The starting design was a helical minibinder of 72 residues, and it sat with its second and third helices against a response regulator receiver from Sphingobacteriaceae.

The target sequence: MDTLAFIVVDDRELDCFIAEKLIDKIDNSLSVKSFYEAHSCLKHIDNIESHSNTIILLDIMMPVMTGFDFLDAFEQLDEEKKQWYRIVPITTSLNKNEIQRIGTYPSVLKVLQKPYSVEEIKEIIELADF

The starting binder: MKRLIAFLKRLTEIVEAGGLSNEDAAALRDIVEVMIGAARSSKEPETPETLEYQRALMRLYDALDDQLRASQ

All structures and binding changes described here were computed, and none was observed in an experiment.

At the centre, the binder's I36, R40, Q54, M58, Y61 and D62 covered a hydrophobic patch formed by the target's L14, F17 and I18. Around it, the binder's E33, E46, R55, D62 and R69 made salt bridges to the target's K25, R12, E13, K21 and D24, respectively. The binder's D65 lay near the target's D24, acid beside acid. Each variant was built on the running best, initially this design, and compared with it.

The first variant, S41->M, left predicted binding about the same. Neither serine nor methionine at this helix 2 position kept a contact with the target, so the added hydrophobic surface apparently had nothing to cover. The replacement was not kept.

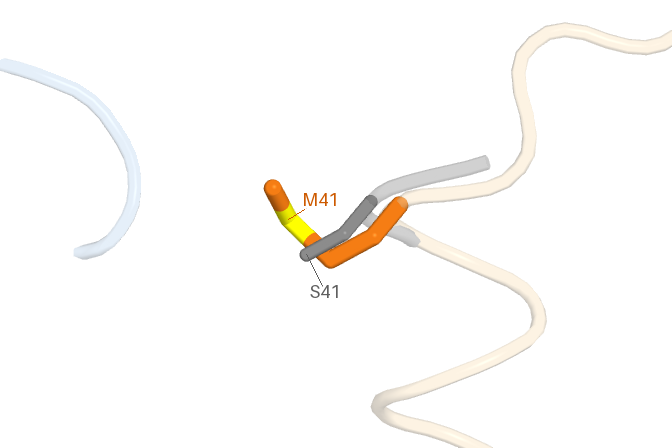
S41->M is shown with the old side chain gray and the new one orange; target residues, blue in close-ups, are too distant to appear here. Each close-up shows one of several predicted models, with close polar atoms joined by dashes; the text follows the consensus of the predictions, so the two can differ.

E46->T/D62->M gave a large predicted loss. The binder's E46, in a loop, had paired with the target's R12, while its D62 had rested on the target's F17 and paired with K21. Both charges were gone and the variant could not be placed reliably, leaving each replacement's share unclear.

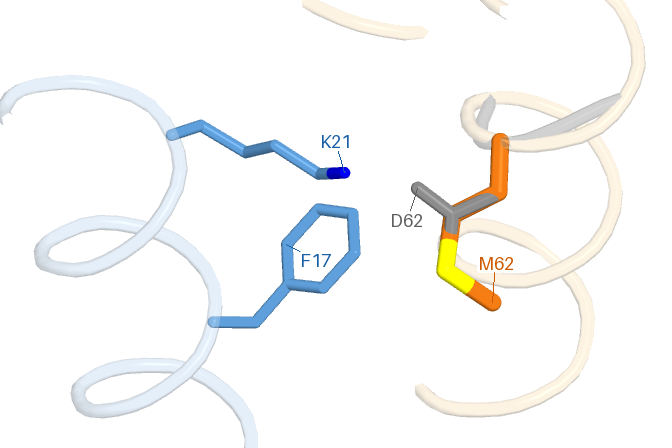
D62->M is laid onto the earlier pose, beside the target's F17 and K21.

With I36->D, predicted affinity was far lower. The isoleucine on helix 2 had nestled against the target's L14 and I18. No dependable pose emerged, but burying a carboxylate against such nonpolar side chains would probably cost it its water and offer no partner in return.

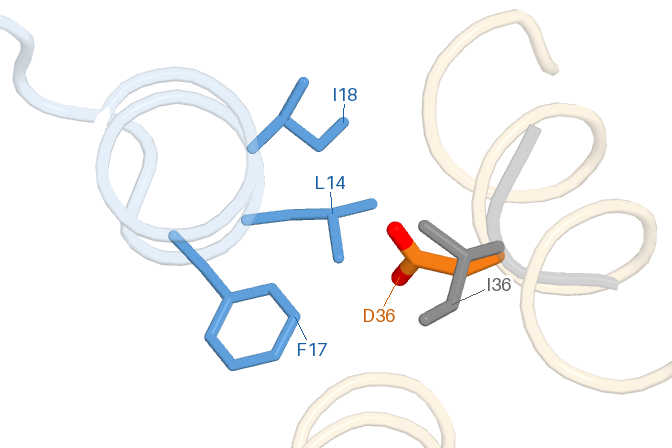
I36->D is overlaid on the earlier pose with the target's L14, F17 and I18.

V34->R was predicted to impair binding severely. This helix 2 valine had no lasting contact with the target, and the variant's placement was uncertain, so the contacts did not explain the result. A long, charged side chain may have disturbed the binder's own packing.

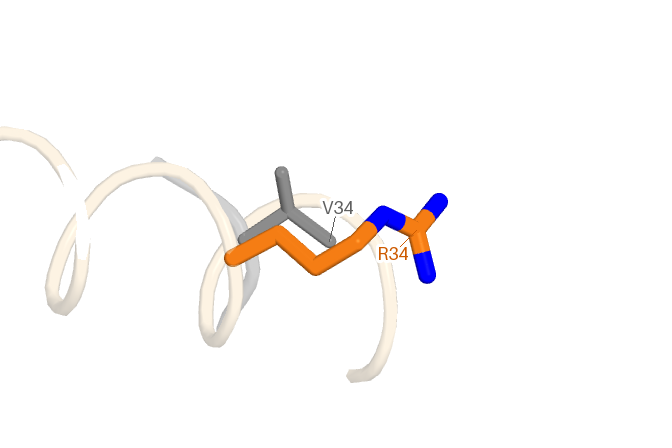
V34->R appears on the earlier pose, with no target residue near enough to draw.

For Q54->F/Y61->K, predicted binding was much weaker. On helix 3, Q54 had leaned on the target's L14, and Y61 on the target's F17 and K21. The variant found no clear seat. Lysine might have been repelled by the target's K21, or phenylalanine might have crowded its L14, but the two were not tested separately.

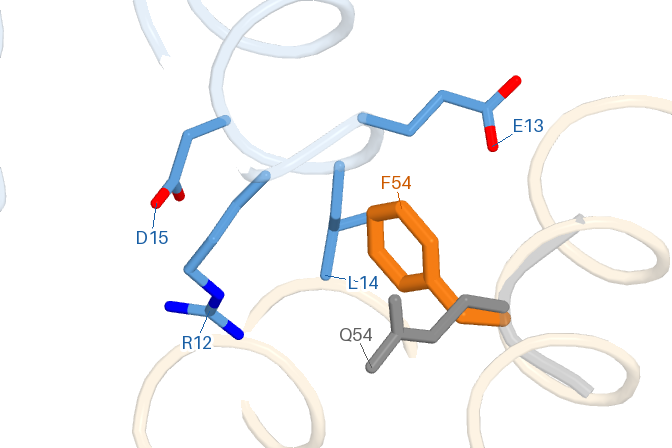
Q54->F is placed on the earlier pose among the target's R12, E13, L14 and D15.

R55->Q was expected to reduce affinity sharply. The helix 3 arginine had formed a salt bridge with the target's E13, which the shorter, neutral glutamine could not reproduce. The binding mode became uncertain, suggesting that this charge pair helped to position the helix.

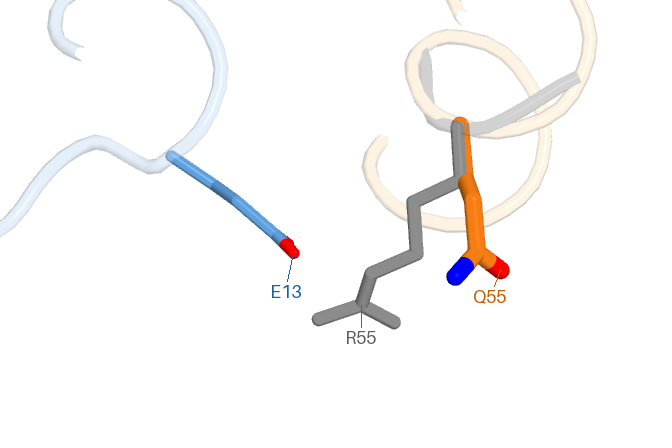
R55->Q is superimposed on the earlier pose next to the target's E13.

D62->W brought a large predicted loss. The aspartate had both touched the target's F17 and paired with its K21. Although tryptophan can pack well against phenylalanine, no convincing complex resulted, and this spot seemed to prefer a small acid to a bulky, neutral group.

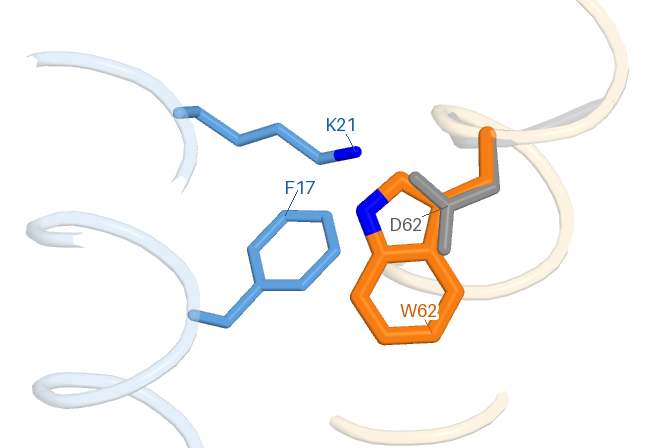
D62->W is drawn on the earlier pose with the target's F17 and K21.

Under E33->D/M58->H, predicted affinity was much lower. The binder's E33 had reached the target's K25, and its M58 had lain across the target's E13, L14 and F17. The new arrangement was unresolved. Polar histidine plausibly suited that central patch poorly, though the shortened acid could also have contributed.

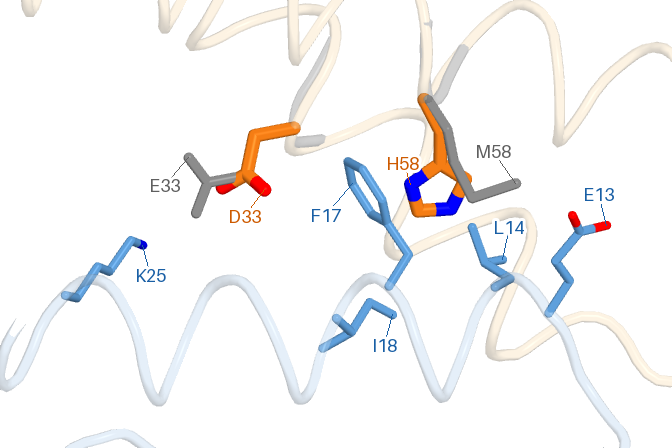
E33->D/M58->H is laid onto the earlier pose with the target's E13, L14, F17, I18 and K25.

I36->M was predicted to improve binding. Where isoleucine had touched the target's L14 and I18, methionine touched L14 and F17, and the binder's A39 and R40 gained backbone hydrogen bonds to the target's R12. The longer, unbranched side chain probably let helix 2 settle more snugly while keeping the patch covered. This variant replaced the starting design as the running best.

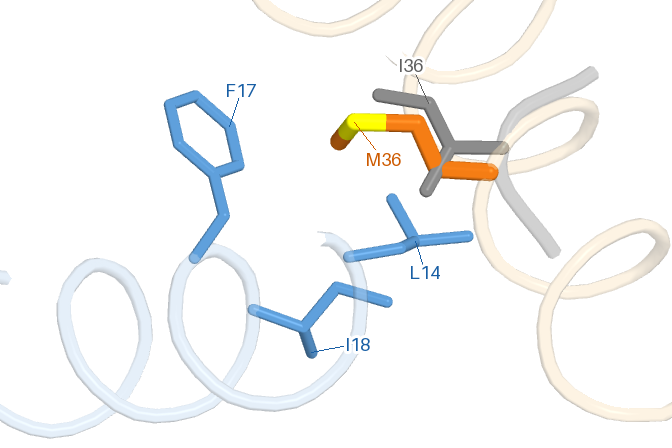
I36->M is shown with the target's L14, F17 and I18.

R69->E made little difference to predicted affinity. On helix 3, a salt bridge to the target's D24 gave way to two neighbouring negative charges, while the binder's D65 gained a salt bridge to the target's K21. That new pair may have offset the cost, or the original pair may have mattered little. The running best kept R69.

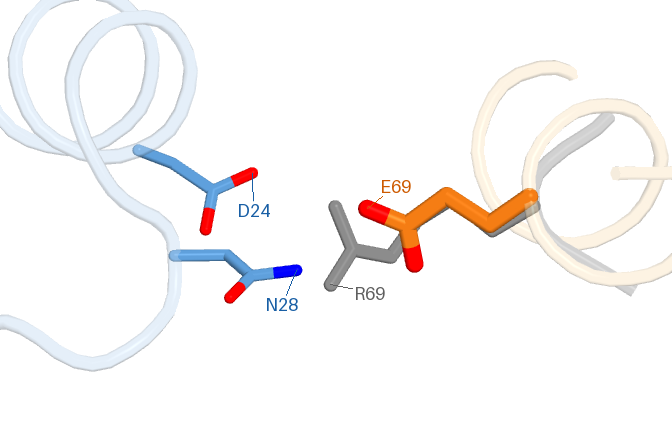
R69->E appears beside the target's D24 and N28.

With R55->K/M58->F, predicted binding was weaker. The lysine retained the bridge to the target's E13 and also touched its F17. The phenylalanine, however, lay against the target's I18 and K21, whereas methionine had covered E13, L14 and F17, and the binder sat differently. The rigid ring may not have fitted the old site, though neither replacement was isolated.

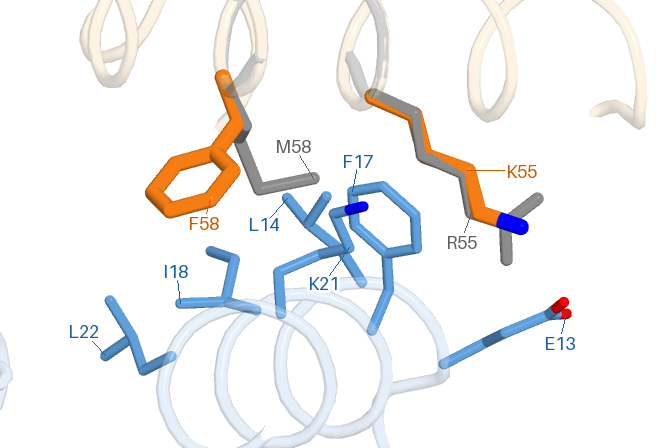
R55->K/M58->F is shown with the old binder laid onto the new pose, near the target's E13, L14, F17, I18, K21 and L22.

After E33->A, predicted affinity was essentially unchanged. The salt bridge from helix 2 to the target's K25 disappeared, and alanine made no stable contact in its place. Charge pairs at an interface's edge often add little because water competes for them, which may have applied here. The replacement was not carried forward.

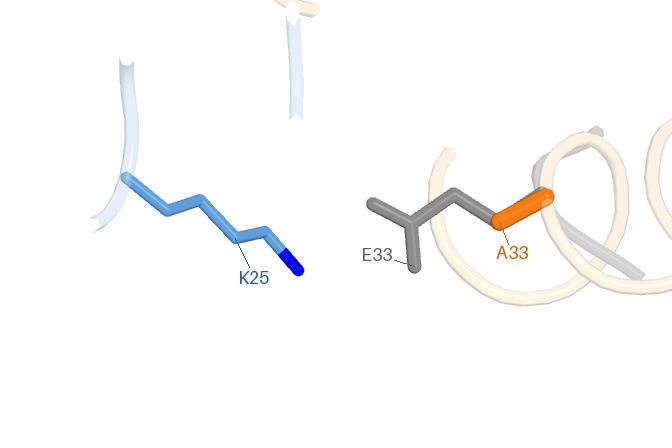
E33->A is drawn with the target's K25.

R55->Q/R69->K was predicted to impair binding greatly. The two arginines had paired with the target's E13 and D24, and the variant had no trustworthy pose. Lysine preserved the charge at position 69, and R55->Q alone had caused a large predicted loss in the starting design, so glutamine was the likelier cause.

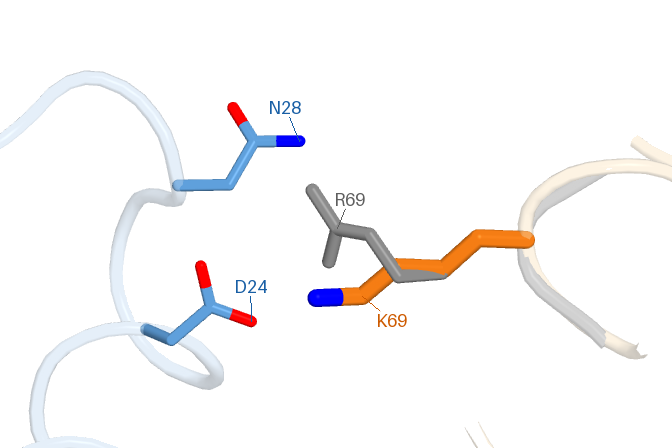
R69->K is overlaid on the earlier pose near the target's D24 and N28.

For R55->N/M58->Y, predicted affinity was far lower. Asparagine removed the charge facing the target's E13, while tyrosine put a bulky ring where methionine had fitted against the target's E13, L14 and F17. Either could have unseated helix 3, but the complex was too uncertain to say.

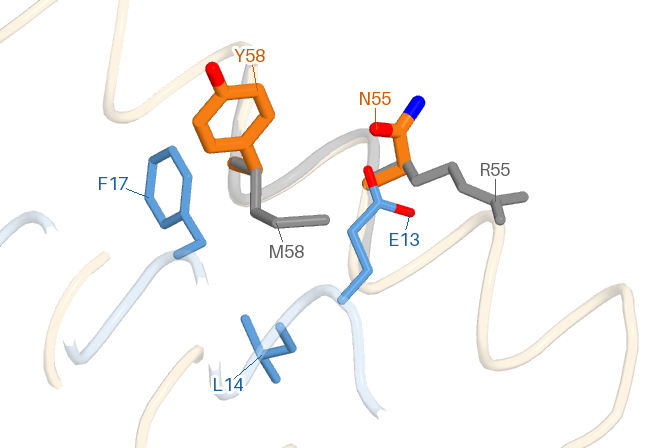
R55->N/M58->Y is placed on the earlier pose with the target's E13, L14 and F17.

R55->N on its own produced a large predicted loss. With the salt bridge to the target's E13 removed, the binder lacked a well-defined position even though its M58 was intact. Both neutral amides had now fared alike, pointing to a need for positive charge here.

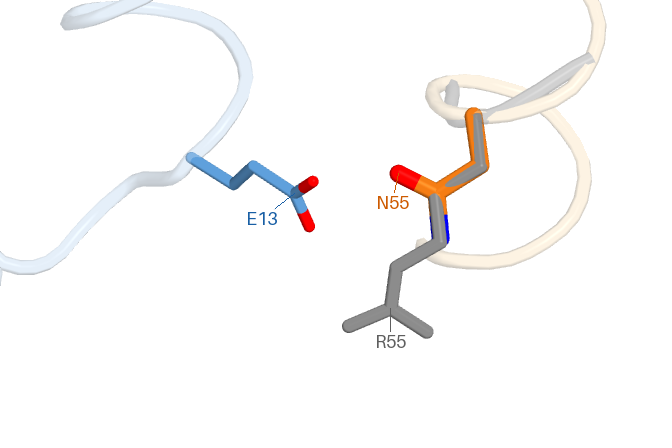
R55->N is superimposed on the earlier pose beside the target's E13.

R40->E/R69->L was expected to reduce affinity greatly. In the running best, R40 had made a backbone hydrogen bond to the target's R12 and rested against its D15, I18 and P115, while the binder's R69 had paired with the target's D24. No reliable pose remained. Since position 69 had tolerated a charge reversal, repulsion between the new glutamate and the target's D15 was a reasonable, unproven explanation.

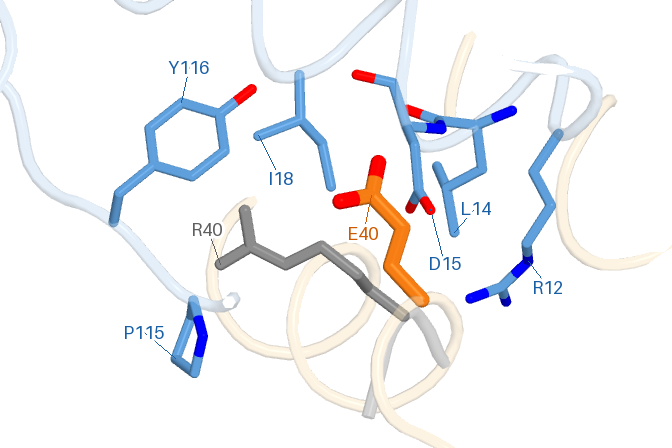
R40->E is laid onto the earlier pose among the target's R12, L14, D15, I18, P115 and Y116.

With E46->F, predicted binding was much weaker. The loop glutamate had formed a salt bridge with the target's R12, and the variant could not be positioned with any certainty. An aromatic ring can stack against arginine, but here it apparently could not substitute for the negative charge.

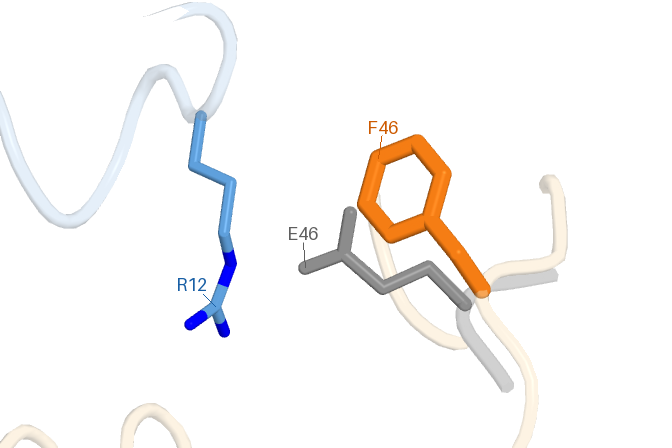
E46->F appears on the earlier pose with the target's R12.

R40->S/K43->R gave a large predicted gain. Serine gave up arginine's packing against the target's D15, I18 and P115, kept the backbone hydrogen bond to R12, and added a hydrogen bond to D15. In the binder's loop, K43 had made no persistent contact, whereas R43 hydrogen-bonded to the target's S93. The binder's M36 also reached the target's I18. A smaller residue at 40 may have allowed a closer fit while arginine at 43 extended the interface, but neither could be credited alone. This variant became the running best.

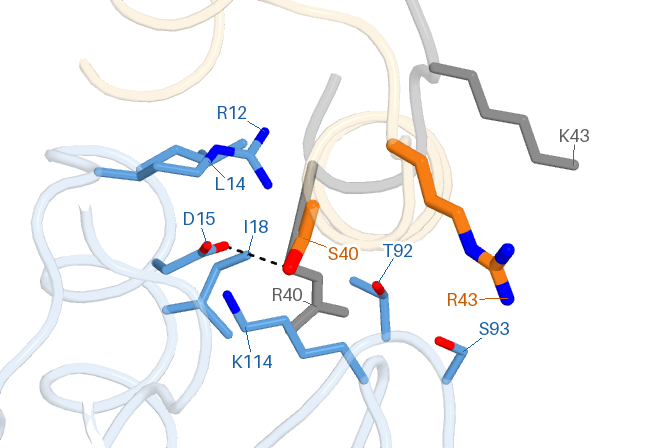
R40->S/K43->R is shown with the target's R12, L14, D15, I18, T92, S93 and K114.

The best design overall thus carried I36->M/R40->S/K43->R. Its predicted binding was much stronger than that of the starting design, and its interface was modelled with confidence.

Its sequence: MKRLIAFLKRLTEIVEAGGLSNEDAAALRDIVEVMMGAASSSREPETPETLEYQRALMRLYDALDDQLRASQ

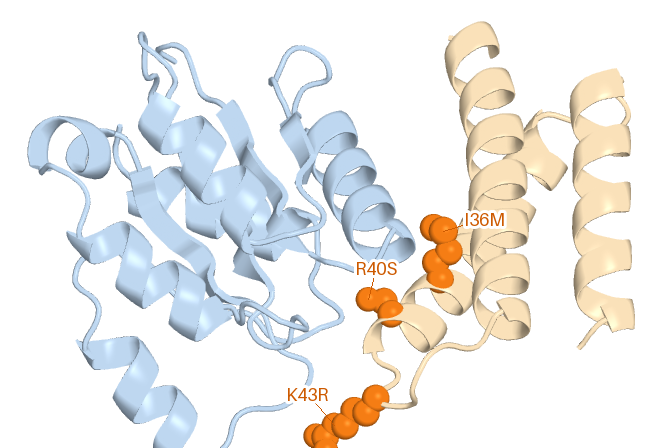
The whole final complex is shown with the target pale blue, the binder pale orange and the side chains that differ from the start as orange spheres.

What, then, did this target want from a binder? The predictions favored flexible hydrophobic side chains over the target's L14, F17 and I18, with methionine at binder positions 36 and 58, flanked by Q54 and Y61. Around that centre they favored matched charges: a positive residue at 55 for the target's E13, an acid at 46 for its R12, and a small acid at 62 for its K21. They also favored serine at 40 together with arginine at 43, offering hydrogen bonds to the target's D15 and S93. The binder's salt bridges from 33 and 69 each appeared dispensable. The predictions argued against an acid at 36, arginine at 34, and neutral replacements at 46, 55 or 62, and, on the weaker evidence of paired replacements, against rings at 58 or an acid at 40.